# Designing a minibinder for a DUF3572 family protein

The target is a DUF3572 family protein from Rhodospirillales.

Target sequence: MPPKIPKLGREGAETLALHAVSVIVADDELLTQFMSFTGSGADELRTRITDPDFLGAVLDFVLESDITVEKVAQAAGVALETILIARSQLPGMQVDWTP

Starting binder: MSEVRREAYLLALILGAYARVKRSREAYEAFVAAVLLFIKSEDIEEFLGEIRELSEELKEQIREGLEYAEEIREESPEFRRFRERLREVL

This is the structural model for those sequences.
């Protein structure tokens, strides 16, 4: 493994999380599951879409399902592990799920 | 998915890809705007009206992102028609 992919950075992580939002909103079933998972509605998406804590929660939802991870990685054109890296660079990360 | 939602989704994906390549605050802000419009899009006229009201800076980023997408992929006839409608409000 190369010593690092160039650090994804906060901006790269936020961009990836926004790709995830797009994938979720495009799929009615995922959107319903996301809103249940976060307790969020459409208003919260609109007001918090640039909030790094919210974007972290988006990636938390994505990481709950390998299928969702695959959809997001495909849509964003990134490797699967990039999503986990992106989560680690946003605030509010759950420590115990880190492999 | 409705025609307007499909086209708004494609715009969001294009601007996300552009923002990742350009890595500028302005490109990211345009991507945010496109995602927000996609989230609330249910009507093509409302969608186009919202784009008309965007700042010139954001509109320029959208135009650049569309040019970028043209360089790297073929457009479907459906997306070409959508882009023409976008041009009217950009």
């Amino acid at each position: 493994m190369p010593p690092k992919i160039p650090k994804l950075g906060r901006e790269g992580a936020e961009t990836l999380a926004l790709h995830a939002v797009s994938v979720i909103v495009a799929d009615d079933e995922l959107l319903t599951q996301f809103m249940s998972f976060t307790g969020s509605g459409a208003d919260e998406l609109r007001t918090r879409i640039t909030d790094p804590d919210f974007l972290g929660a988006v990636l938390d939802f994505v990481l709950e399902s390998d299928i969702t991870v695959e959809k997001v990685a495909q849509a964003a054109g990134v490797a699967l592990e990039t999503i986990l890296i992106a989560r680690s660079q946003l605030p509010g990360m759950q420590v115990d799920w880190t492999p | 998915m409705s025609e307007v939602r499909r086209e708004a989704y494609l715009l969001a994906l294009i601007l996300g890809a552009y923002a990742r390549v350009k890595r500028s605050r302005e490109a990211y802000e345009a991507f945010v705007a496109a995602v927000l419009l996609f989230i609330k899009s249910e009507d093509i006229e409302e969608f186009l009206g919202e784009i008309r009201e965007l700042s010139e800076e954001l509109k320029e980023q959208i135009r650049e992102g569309l040019e970028y997408a043209e360089e790297i992929r073929e457009e479907s006839p459906e997306f070409r028609r959508f882009r023409e409608r976008l041009r009217e409000v950009l």

All structures here, and all judgments of whether binding rises, falls or holds, are computed rather than measured.

## The binding face of helices 1 and 2

Binder Y9 rests against target S22 and A26, and binder F38 against target S22, V25 and A26. True or false: Y9→F + F38→W would boost predicted affinity?

False; it falls sharply, and no reliable bound arrangement emerges. The larger tryptophan may crowd this shared patch, or the tyrosine hydroxyl may be missed.

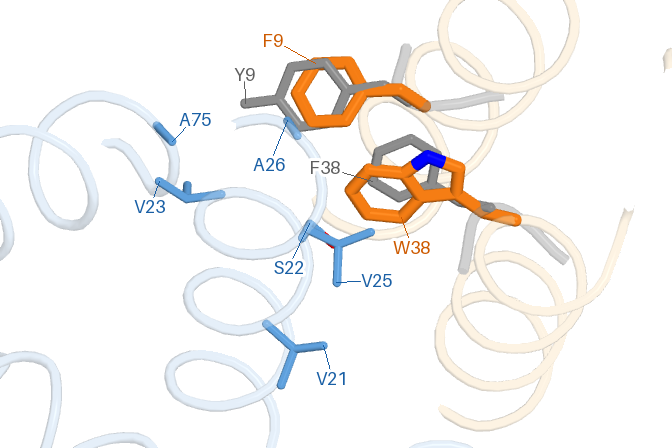
Y9→F + F38→W overlaid on the earlier pose near target S22, V25 and A26, with old side chains gray, new ones orange and target residues blue. In every panel, a dashed line is a polar contact in that particular model; a bond that most other predictions lack is treated as absent in the text.

Binder A17 grazes target H19, while binder F31 lies against target T15, L18 and H19. Is A17→L + F31→G harmful or helpful to the complex?

Very harmful, by prediction, and the binder cannot be placed with confidence. Glycine removes an aromatic ring and tends to loosen helices, a plausible cause, though the leucine could contribute.

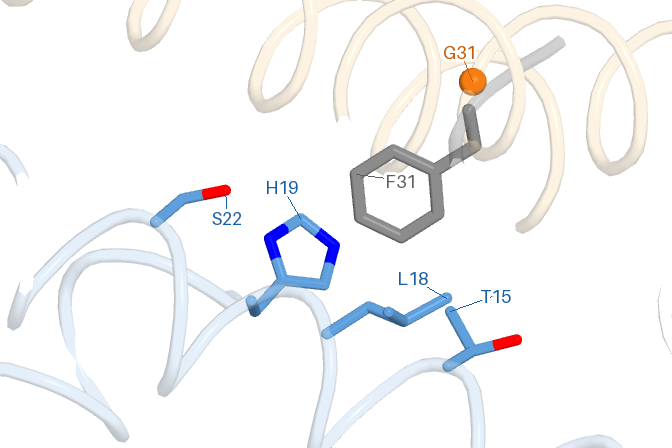
F31→G beside target T15, L18 and H19.

Binder L13, in helix 1, only brushes target H19. Does L13→Q weaken predicted binding?

No, it strengthens it greatly, and this variant becomes the baseline. Glutamine touches target H19 just as lightly, so contacts do not explain the gain. A polar side chain may simply suit a site where leucine finds little to pack against.

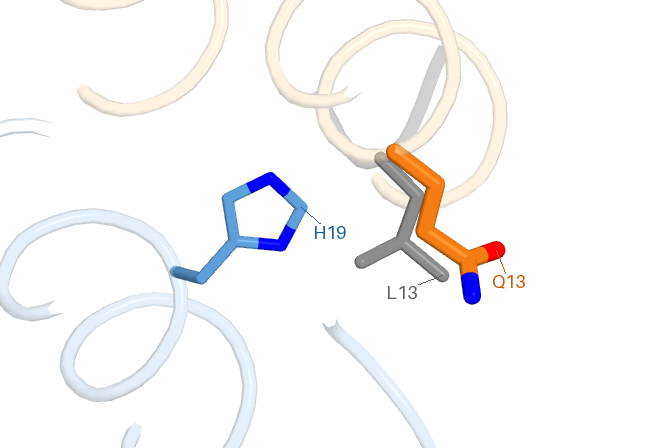
L13→Q beside target H19.

In helix 2, binder Y28 covers target E14, T15 and L18, and binder V32 meets target L18 and T50. True or false: Y28→F + V32→L would raise affinity?

False; modelled affinity drops steeply, with no dependable pose. Losing a hydroxyl, adding bulk, or both may upset the fit around target L18.

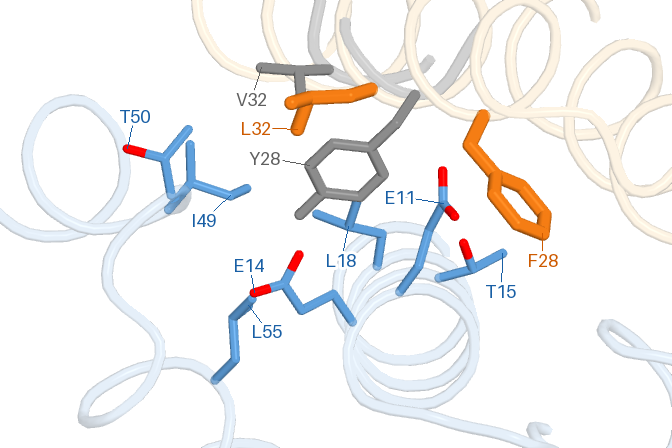
Y28→F + V32→L near target E14, T15, L18 and T50.

Binder A17 skims target H19, and binder R20 leans on target V78 in the baseline. Is A17→Q + R20→L harmful or helpful?

Helpful, according to the prediction, and both substitutions join the baseline. Q17 hydrogen-bonds to the backbone of target A75 and contacts A76, while L20 settles against target T15 and L16. Binder R23 also gains contact with target L8. Glutamine's polar reach and leucine's nonpolar surface may both help, but their effects cannot be separated here.

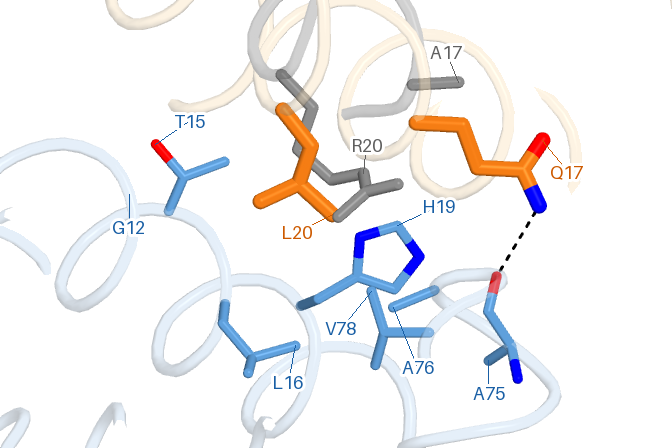
A17→Q + R20→L near target T15, L16, A75 and A76.

## Around target L18, and positions off the interface

Binder Y28 still sits on target E14, T15 and L18. Does Y28→F alone weaken binding?

Yes, predicted binding is much weaker. Phenylalanine keeps the same neighbors, and the backbone of binder G16 gains a hydrogen bond to target H19. The tyrosine hydroxyl seems to matter, although the contacts do not show why.

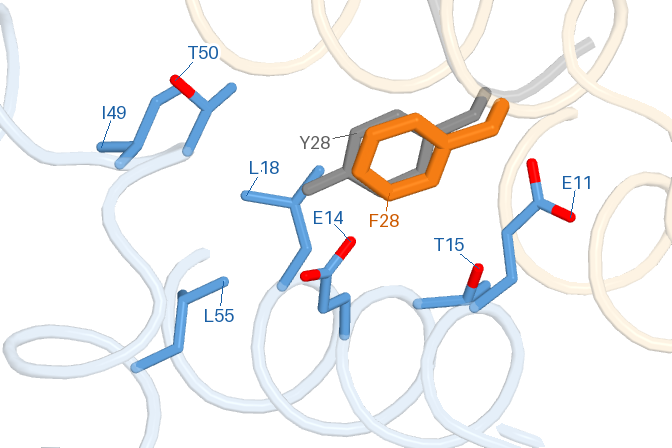
Y28→F beside target E14, T15 and L18.

Binder A12 lightly touches target H19 and S22, while binder V32 nestles among target L18, I49 and T50. True or false: A12→V + V32→L would improve affinity?

False; computed affinity falls a long way, and no convincing complex forms. Both substitutions add bulk, so either could crowd a close approach between the proteins.

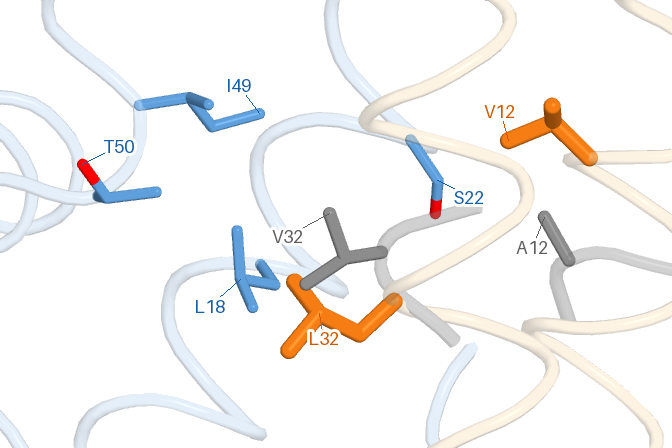
A12→V + V32→L near target L18, S22, I49 and T50.

Binder R73 lies in a loop with no lasting target contact. Is R73→Y harmful or helpful to the complex?

Harmful, in the prediction. Tyrosine makes no steady contact either, and binder R23 loses its packing against target L8. The effect is presumably indirect, perhaps through the binder's shape or charge.

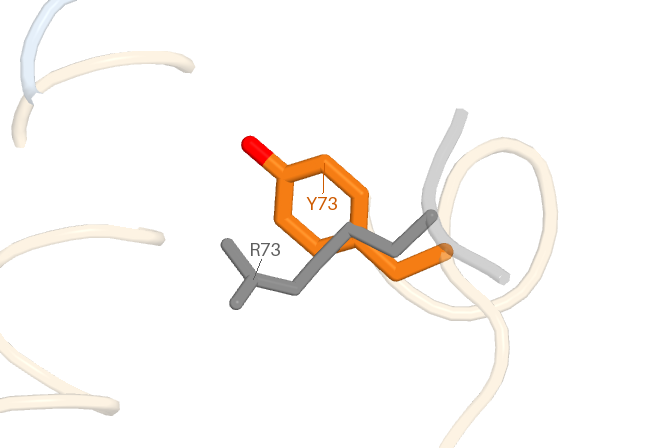
R73→Y, with no target residue close enough to draw.

Would Y28→M, replacing the binder ring that covers target E14, T15 and L18, weaken binding?

Yes, modelled binding suffers badly. Methionine reaches the same residues, and binder M1 gains packing against target A26. Since phenylalanine also falls short, nonpolar contact alone appears insufficient at position 28.

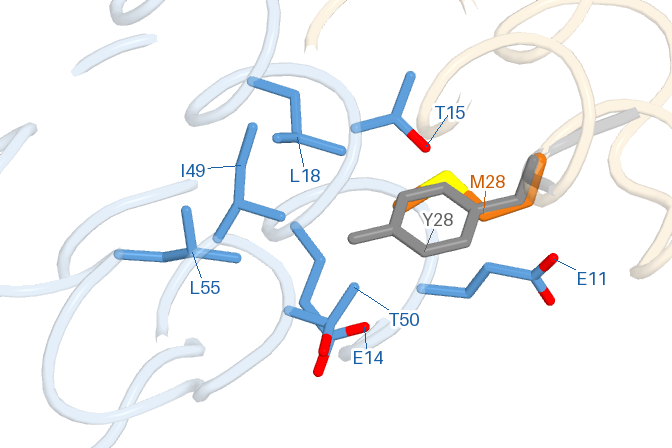
Y28→M beside target E14, T15 and L18.

## Along helix 2

Binder K40 has no persistent target contact, though it directly follows the interface residues F38 and I39. True or false: K40→P would boost affinity?

False; expected affinity plunges, and the binder's placement becomes uncertain. Proline lacks the backbone NH that helical hydrogen bonding needs, so it probably distorts the helix carrying those neighbors.

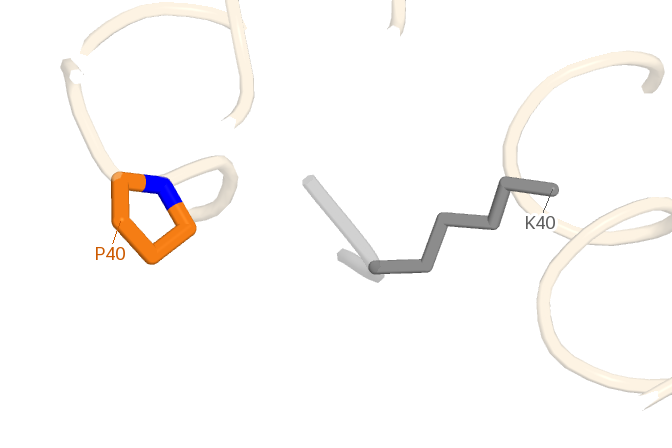
K40→P overlaid on the earlier pose, with no target residue close enough to draw.

Now pair the binder's ring on target E14, T15 and L18 with that noncontacting lysine. Is Y28→F + K40→P harmful or helpful?

The predicted harm is large, and no trustworthy pose remains. Each substitution is damaging alone, and nothing suggests that one compensates for the other.

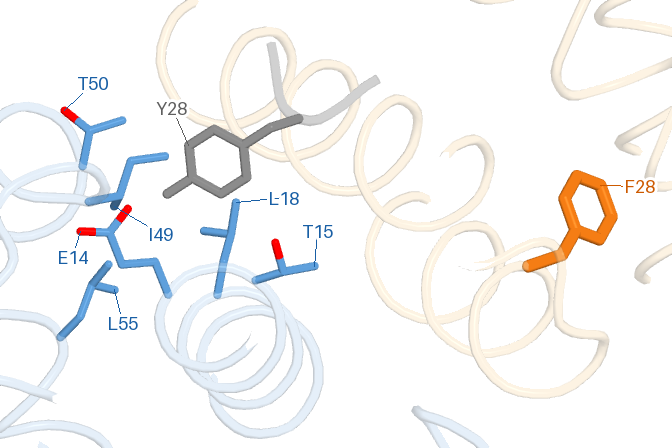
Y28→F overlaid on the earlier pose near target E14, T15 and L18.

Binder F31 presses against target T15, L18 and H19. Does F31→Y weaken binding?

Yes, by a wide computed margin. Tyrosine retains those contacts and adds hydrogen bonding to the backbone of target L18 and H19, but binder V32 loses its packing against target L18. The new bonding may not repay the cost of burying a hydroxyl and disturbing a neighbor.

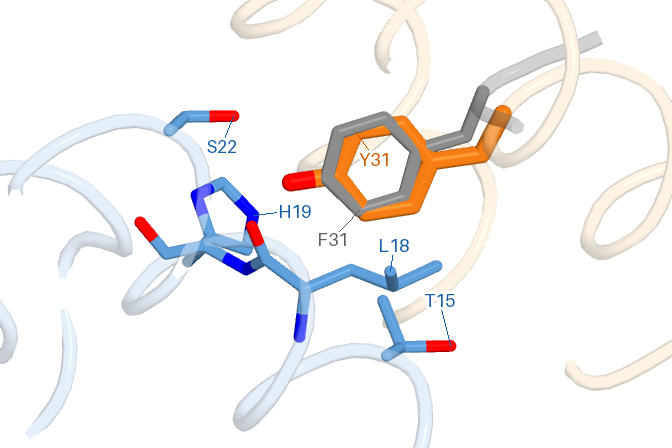
F31→Y beside target T15, L18 and H19.

## The flanks and center of the interface

Binder L20 lies across target T15 and L16. True or false: L20→A would increase affinity?

False; predicted affinity goes down. Alanine only grazes target T15, and binder R23 no longer packs against target L8. This suggests that leucine's longer nonpolar side chain fills useful space.

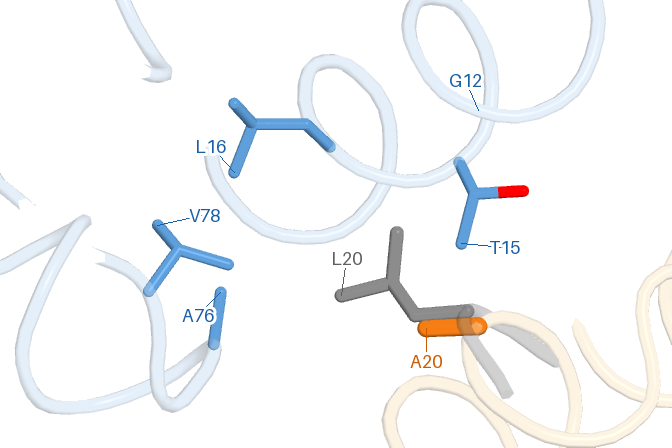
L20→A near target T15 and L16.

Binder R5, early in helix 1, hydrogen-bonds to the backbone of target V25. Is R5→E harmful or helpful?

Harmful to the modelled complex. Glutamate finds no steady partner, although binder M1 gains packing against target A26. Arginine can donate a hydrogen bond to a backbone carbonyl and glutamate normally cannot, which likely explains the loss.

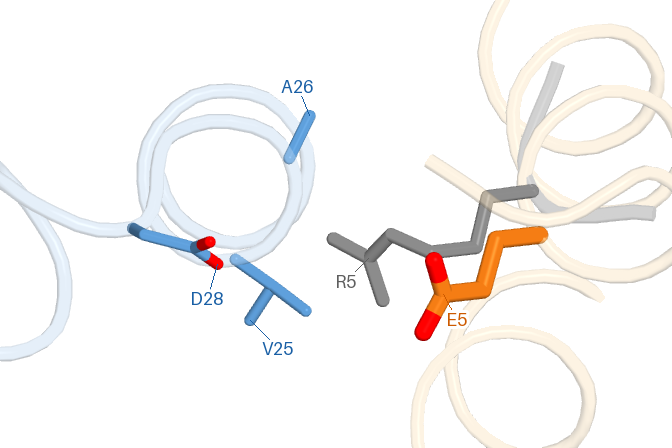
R5→E near target V25, A26 and D28.

Back at the center, binder F31 spans target T15, L18 and H19. Does F31→I weaken binding?

Yes, the predicted loss is severe, with no reliable bound structure. Isoleucine is also hydrophobic, but its short, branched shape probably cannot replace a broad, flat ring.

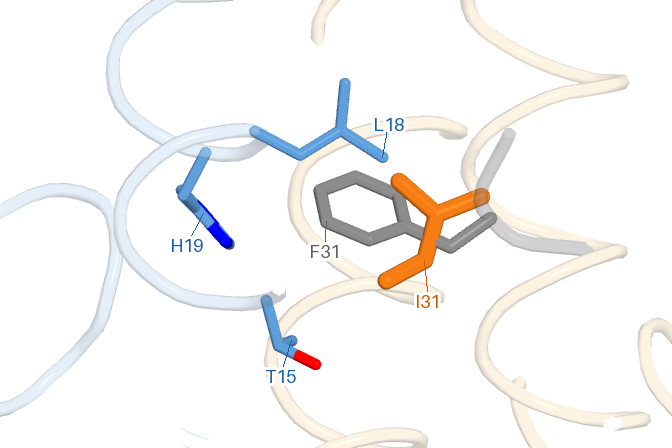
F31→I overlaid on the earlier pose near target T15, L18 and H19.

Neither binder V4, in helix 1, nor binder K40, in helix 2, consistently touches the target. True or false: V4→A + K40→P would raise affinity?

False; computed affinity is far lower and the pose is unresolved. The proline causes a large loss by itself, so this says little about the alanine.

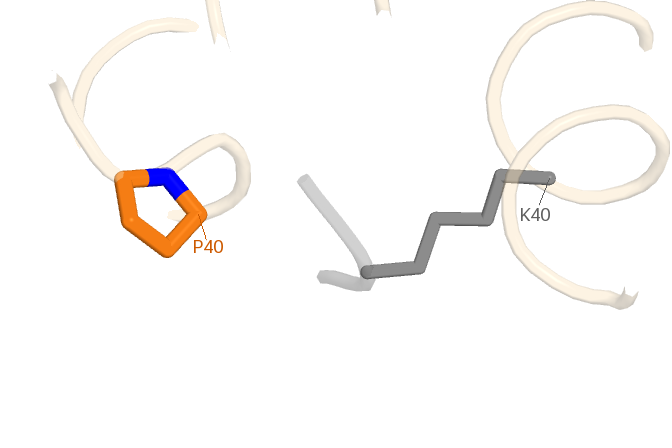
K40→P laid onto the earlier pose, with no target residue near enough to show.

Binder M1, at the start of the chain, makes only glancing contact with target A26. Is M1→R harmful or helpful?

Strongly harmful, as modelled. The new arginine has no stable target contact. Binder R5 gains a hydrogen bond to the backbone of target A26, while binder R23 loses its packing against target L8. These shifts do not readily explain so large a drop.

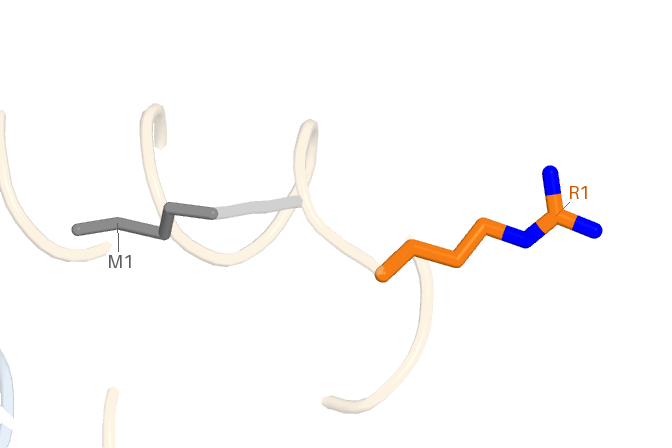
M1→R, with the old binder laid onto the new pose and no target residue close enough to draw.

Binder Y28 contacts target E14, T15 and L18, and binder V32 contacts target L18, I49 and T50. With Q17 and L20 now in the baseline, does Y28→F + V32→L weaken binding?

Yes, predicted binding again falls sharply. F28 keeps its neighbors, while L32 meets target L18 and T50 but not I49. Binder R23 loses its hydrogen bond and packing with target L8, and binder V35 loses its packing against target L18. Because Y28→F is so costly alone, the leucine's share remains unknown.

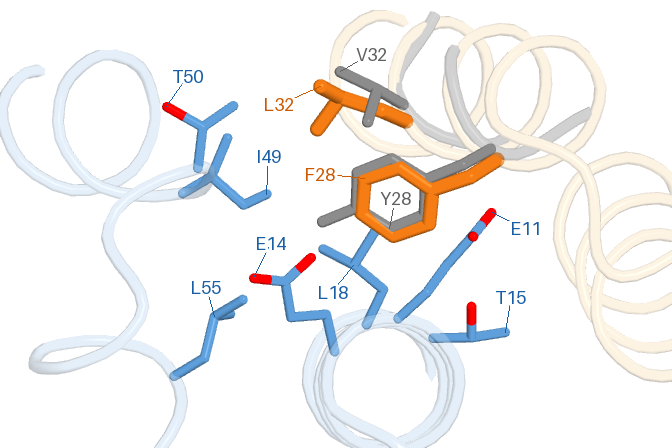
Y28→F + V32→L near target E14, T15, L18, I49 and T50.

## The interface as a whole

The best design carries L13→Q + A17→Q + R20→L. It has a confidently modelled interface and is predicted to bind far better than the starting binder.

Final binder: MSEVRREAYLLAQILGQYALVKRSREAYEAFVAAVLLFIKSEDIEEFLGEIRELSEELKEQIREGLEYAEEIREESPEFRRFRERLREVL

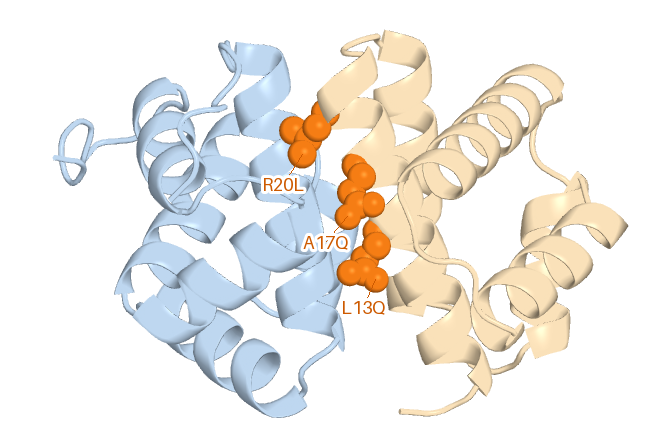
The final complex, with the target pale blue, the binder pale orange and side chains that differ from the start as orange spheres.

The predictions favor a largely nonpolar face on binder helix 2, with tyrosine at 28 and phenylalanine at 31 over target T15 and L18. Even exchanging one of these rings for the other is costly. Binder V32, V35 and L36 gather around target I49, while binder F38 and I39, with Y9 from helix 1, cover the patch around target V25 and A26. None of that latter set, from V32 to Y9, is tested alone.

On binder helix 1, the predictions prefer glutamine to leucine at 13, and favor Q17 paired with L20 to reach the target's A75 backbone and its T15 and L16 surface. They also favor a hydrogen-bond donor, arginine, at binder position 5 for the target's V25 backbone. At the other flank, binder R23 bonds to the backbone of target K7 and L8, and its packing is lost in several poorer variants.

In the binder, the predictions argue against proline at 40, glutamate at 5, trimming L20 to alanine, and assuming that M1 or R73 is free to change because it makes little or no contact with the target.